# Designing a minibinder against a TNase-like domain-containing protein

Target sequence: MYEYNAKLIRIVDGDTLDAMIDIGFDVWVKKRIRLAGINAPESRTRDLEEKKLGLKAKSRLAEVLDEANNEFRIISHGVGKYGRCLGEIFIGDVSVNSQLLEEGIVRKYK

Starting binder: SRLRNRIALTLVKILISILEAMIAIVESGSDSPEAKEAMRILTDMEAFVDKVLDEVEDMEDNQ

Computed backbone of the complex, before any changes:
């Protein structure tokens, strides 16, 4: 199982972001990363309460990464048909996926 | 960039604050003229946020 250094490009949703991933030898690839095991509320919905929770999840993910200078590590669980990476992201020894779950901002997803 | 991402974070927090204020209006009468106007305002603010972030990226590309 490989672990990669990554730099945030942008937050897409509370469970999805774009990043540049360092695959070694000064080669960086851009990937959309879906955070494994969690599901954030939808932020582009007409359901105002769900929208609020989705925007809060998006905001919190951005805050967590900003505090780490938008640098993190990813353990890839695989790459989907359209190139989207499913993975777990880490700052130090802390899983960001697990942190968002523990804070109650996102729900567990299979 | 970090600047674009901090602007995005700030704008999202502003959207959350506006949304919290508008929920009370919408939930007091979802078919009322006030509720419809609140929904229009939220839609317009989201479009504005998207446009601002696009402009920030363009400015960073043209430094």
């Amino acid at each position: 199982m490989y672990e990669y250094n990554a730099k945030l490009i942008r937050i897409v949703d509370g469970d999805t972001l774009d990043a540049m991933i360092d695959i070694g030898f000064d080669v960086w690839v851009k990937k959309r990363i879906r955070l494994a095991g969690i599901n954030a509320p939808e932020s582009r919905t007409r359901d105002l309460e769900e929208k609020k929770l989705g925007l809060k999840a998006k905001s919190r993910l951005a805050e967590v990464l900003d505090e780490a200078n938008n640098e993190f590590r990813i353990i890839s669980h695989g790459v989907g048909k359209y190139g989207r990476c499913l993975g777990e992201i880490f700052i130090g020894d802390v899983s960001v996926n697990s942190q968002l779950l523990e804070e109650g901002i996102v729900r567990k997803y299979k | 960039s970090r600047l674009r991402n901090r602007i995005a974070l700030t704008l999202v927090k502003i959207l959350i604050s506006i949304l919290e204020a508008m929920i009370a209006i919408v939930e007091s009468g979802s078919d009322s003229p006030e509720a419809k106007e609140a929904m229009r305002i939220l839609t317009d603010m989201e479009a504005f946020v998207d446009k601002v972030l696009d402009e920030v990226e363009d400015m960073e590309d043209n430094q």

All the structures and binding effects here came from computation, and none from measurement.

## The charged rim and the first helix

We began with R4I and D50S. Binder R4 lay against the target's like-charged R10, while D50 formed a salt bridge with target R44. Predicted affinity was far lower, and the binder could not be placed reliably. Any relief from charge repulsion may have been outweighed by the lost bridge.

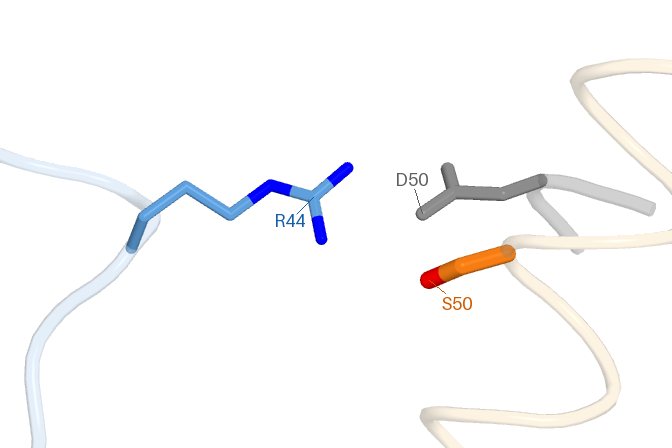
D50S overlaid on the earlier pose near target R44, with the old side chain gray, the new one orange and target residues blue. These views use one predicted model apiece and draw its polar contacts as dashes; the text follows the consensus of the predictions, so the two can differ.

Next came L9F and I23L. Binder L9 rested on target S59, A62 and E63, and I23 on target L48, E49 and K52. This design scored far below the start. F9 kept the same partners, but L23 lost E49, and the binder's K13 and V26 lost hold of target E63 and L48. The reshaped side chains may have shifted the helix.

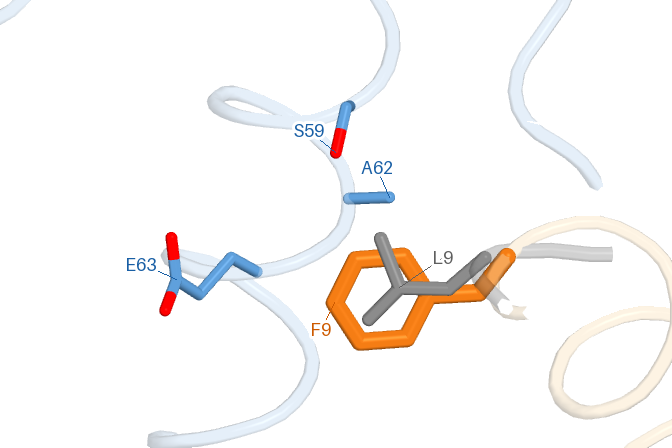
L9F beside target S59, A62 and E63.

S1K and E57D changed a binder serine that grazed target I9 and a glutamate paired with target R10. The pair was predicted to be strongly deleterious. K1 settled against I9, but D57 hardly reached R10, probably because aspartate is one carbon shorter.

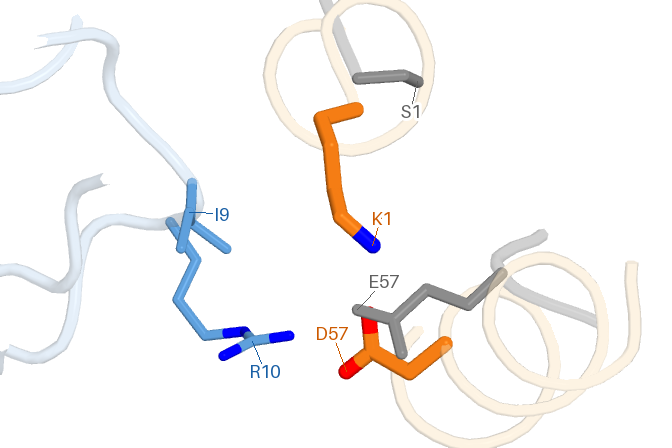
S1K and E57D with target I9 and R10.

Then we had N5S and E20K. Binder N5 hydrogen-bonded to the backbone of target I9, and E20 leaned on target K52 while bridging to K56. Predicted affinity fell sharply, with no dependable pose. Serine may have been too short for that bond, and K20 would have faced positive charges.

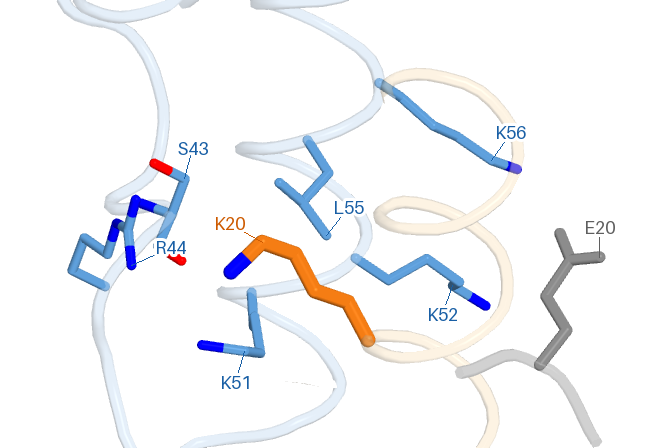
E20K overlaid on the earlier pose, with target S43, R44, K51, K52, L55 and K56.

## Around target E63 and L48

The following design combined K13R and M39W. Binder K13 formed a salt bridge with target E63, and M39 touched target L48. Together they were predicted to be beneficial, and this design became the incumbent, the one to build on. R13 preserved the bridge, while W39 reached target R46 as well as L48. The broad ring may have covered more surface, though neither mutation was tested alone.

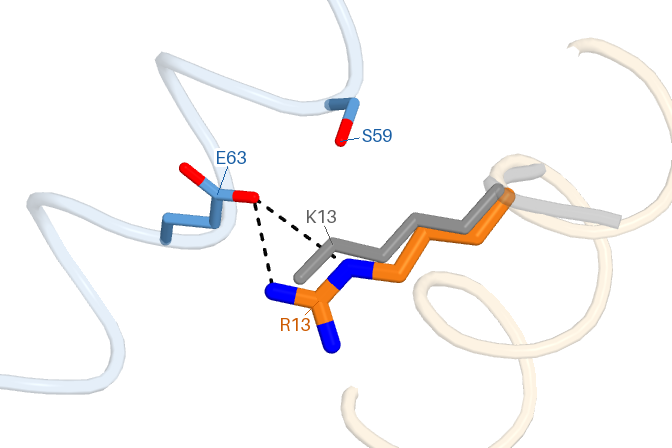
K13R with target S59 and E63.

S30D and D58N altered binder residues with no lasting target contact, in the loop and second helix. The design scored below the incumbent. Neither replacement engaged the target, so the contacts left this result unexplained.

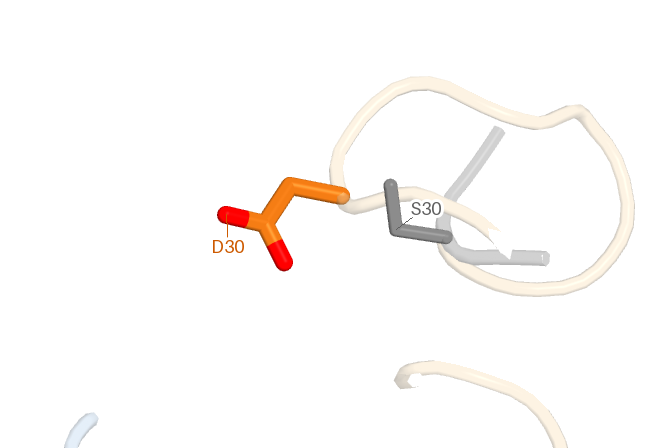
S30D, with no target residue near enough to draw.

With I23A and E57I, we changed the binder isoleucine lying on target L48 and K52 and the glutamate bridging to target R10. Predicted affinity was much lower, and the pose became uncertain. Alanine would have offered less nonpolar surface, and isoleucine no charge for the arginine.

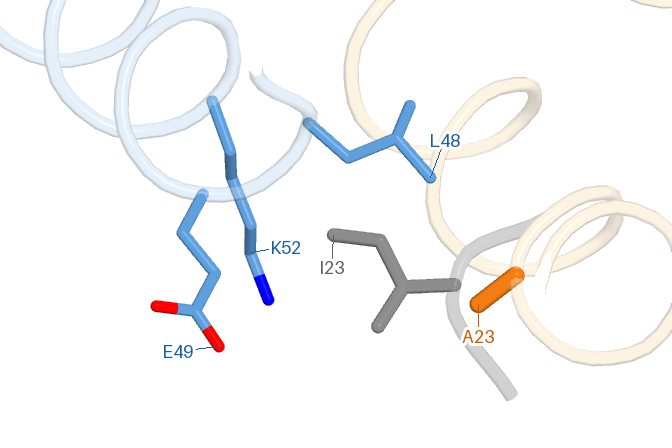
I23A with target L48, E49 and K52.

R13K came next, alongside L42K. Binder R13 paired with target E63, while L42 only brushed target L48 and K51. This combination was predicted to be very harmful and gave no trustworthy complex. Lysine had already bridged from position 13 in the starting design, so suspicion fell on K42, which might have repelled K51 or disturbed the binder's own packing.

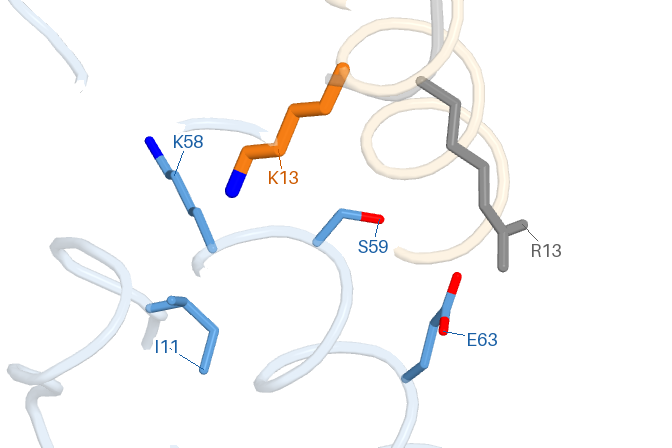
R13K overlaid on the earlier pose, with target I11, K58, S59 and E63.

## The target strand and the middle of the helix

N5M and D50E replaced the binder's hydrogen-bond partner for the target I9 backbone and its salt-bridge partner for target R44. The design scored far below the incumbent, without a reliable placement. Methionine could not have made asparagine's bond, and the longer acid may have fitted poorly.

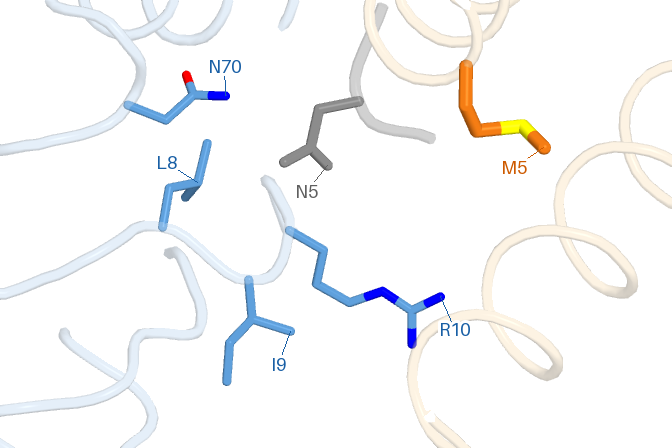
N5M overlaid on the earlier pose, with target L8, I9, R10 and N70.

We moved on to V12Y and I23K. Binder V12 nestled against target L55, K58 and S59, and I23 against target L48 and K52. Predicted affinity dropped steeply, and no convincing pose emerged. Tyrosine may have been too bulky for valine's place, while K23 would have brought positive charge toward K52.

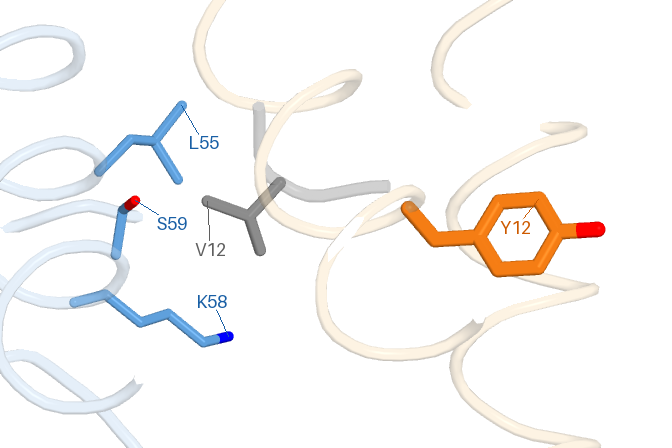
V12Y overlaid on the earlier pose, with target L55, K58 and S59.

V12N then changed that same valine, and D50I removed the binder's acid facing target R44. The pair was predicted to be roughly neutral, so the incumbent stayed. The binder, however, sat differently: N12 hydrogen-bonded to the target I9 backbone, and I50 touched target R10. New contacts may have offset the old, which told us little about tolerance in the original pose.

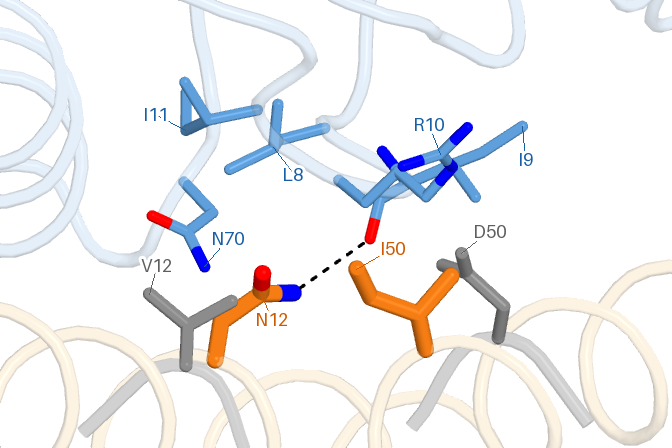
V12N and D50I with the old binder overlaid on the new pose, near target L8, I9, R10, I11 and N70.

The next mutations were L19E and E57D. Binder L19 lay among target L48, K51 and K52, and E57 paired with target R10. They were predicted to be strongly deleterious, leaving the pose unresolved. Lysines have greasy stems as well as charged tips, so leucine may have suited this spot better than glutamate. The shortened acid could also have contributed.

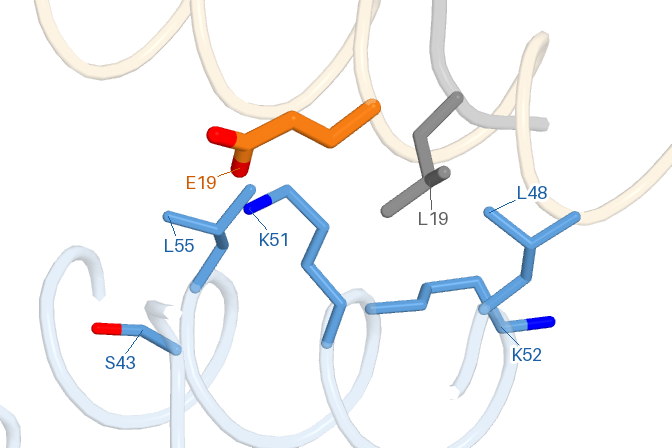
L19E overlaid on the earlier pose, with target S43, L48, K51, K52 and L55.

## Along the target helix from K52 to D66

L9N and R13K followed. Binder L9 touched target S59 and E63, and R13 bridged to E63. Predicted affinity was far higher, and both mutations entered the new incumbent. N9 hydrogen-bonded to S59 and touched A62, while K13 kept the bridge. A small amide plausibly suited this partly polar patch better than leucine or phenylalanine.

Other contacts moved too. Binder R4 gained a hydrogen bond to the target I9 backbone, L15 met target L55, and D54 paired with target R44. Binder L19 and V26 left target L48, and E27 no longer sat near the like-charged target E49. The gain may have reflected this wider adjustment.

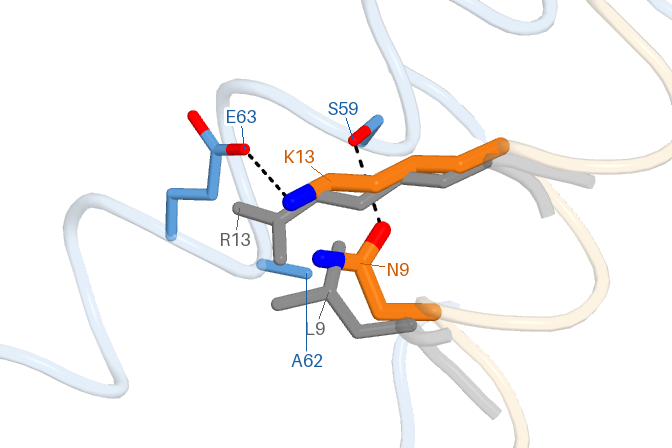
L9N and R13K with target S59, A62 and E63.

V12Y returned, this time with E60K. Binder V12 rested on target L55 and K58, while E60 had no persistent partner. The design scored far below the incumbent. In a changed pose, Y12 lay against target L8, I9 and N70 and hydrogen-bonded to the L8 and I9 backbone, while K60 stayed unengaged. Again, the ring may not have fitted valine's site.

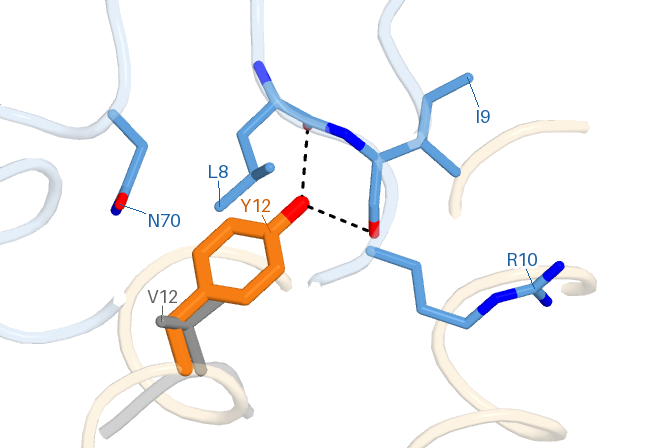
V12Y with the old binder overlaid on the new pose, near target L8, I9, R10 and N70.

Then came R2P and I16A. Binder R2 made a salt bridge with target D66 and hydrogen bonds to its backbone and to N69, while I16 covered target L55 and K56. The changes were predicted to be harmful. P2 held no stable contact, and A16 only skimmed target K52, L55 and K56. Either the lost polar anchor or the thinner packing could have been responsible.

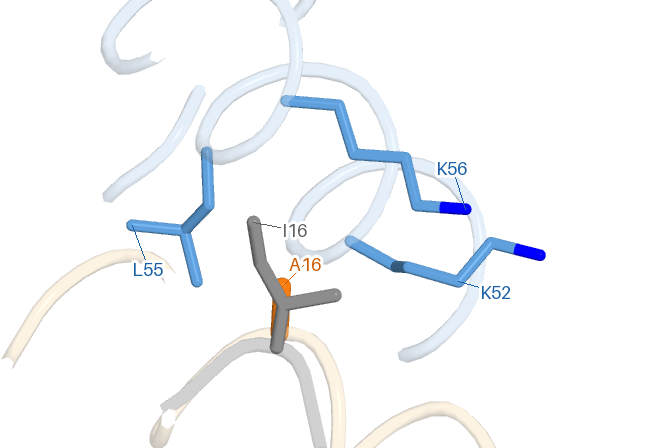
I16A with target K52, L55 and K56.

R6K and K13H changed the binder residues bridging to target D66 and E63, respectively. Predicted affinity was essentially unchanged, and the incumbent remained. K6 scarcely touched D66, but H13 hydrogen-bonded to target S59 and E63, and binder N9 gained a bond to E63 while leaving A62. These hydrogen bonds may have compensated for the lost salt bridges.

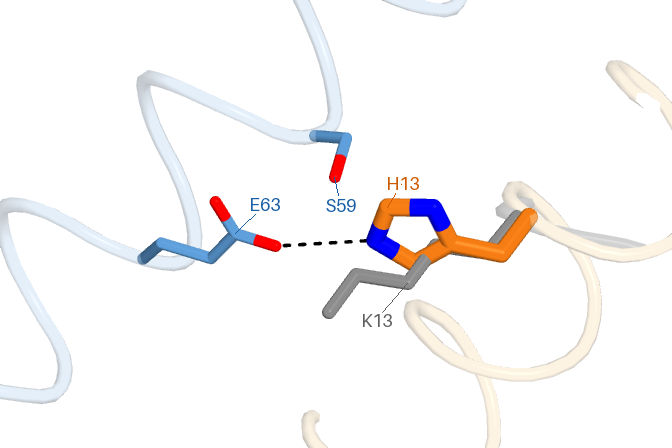
K13H with target S59 and E63.

## What this target wants

The best design carried L9N and M39W, with position 13 back at lysine. Its modelled interface was confident, and its predicted affinity was far above the start.

Final binder: SRLRNRIANTLVKILISILEAMIAIVESGSDSPEAKEAWRILTDMEAFVDKVLDEVEDMEDNQ

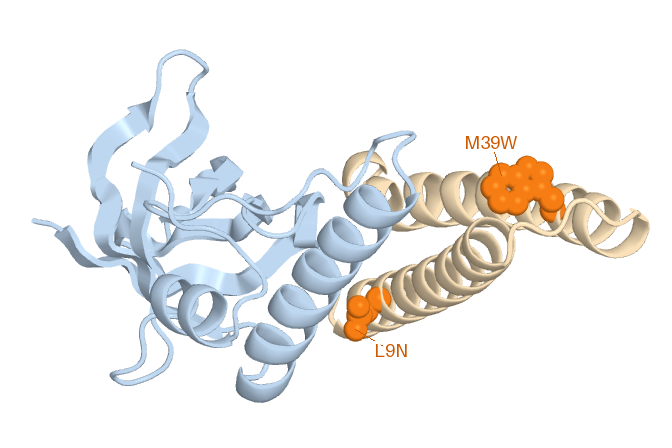
The final complex, with the target pale blue, the binder pale orange and side chains that differ from the start as orange spheres.

The predictions favored a first helix that was polar at one end and nonpolar farther along. Binder R2 and R6 met target D66, R4 and N5 bonded to the target I9 backbone, and a small amide at position 9 bonded to target S59. Position 13 suited a polar partner for target E63, with lysine, arginine and histidine all appearing in competitive designs.

Beyond these, binder V12, L15, I16, L19, M22, I23 and W39 covered target L48, L55 and the neighboring lysines. Acids completed the rim: binder E20 paired with target K56, E46 and D50 with K51, D54 with R44, and E57 with K58.

The predictions argued against aromatic bulk at binder positions 9 and 12, alanine at 16 or 23, charge at 19, 23 or 42, lysine at 20, and replacing R2, N5 or E57. Because the mutations came in pairs, each of these warnings remained an inference.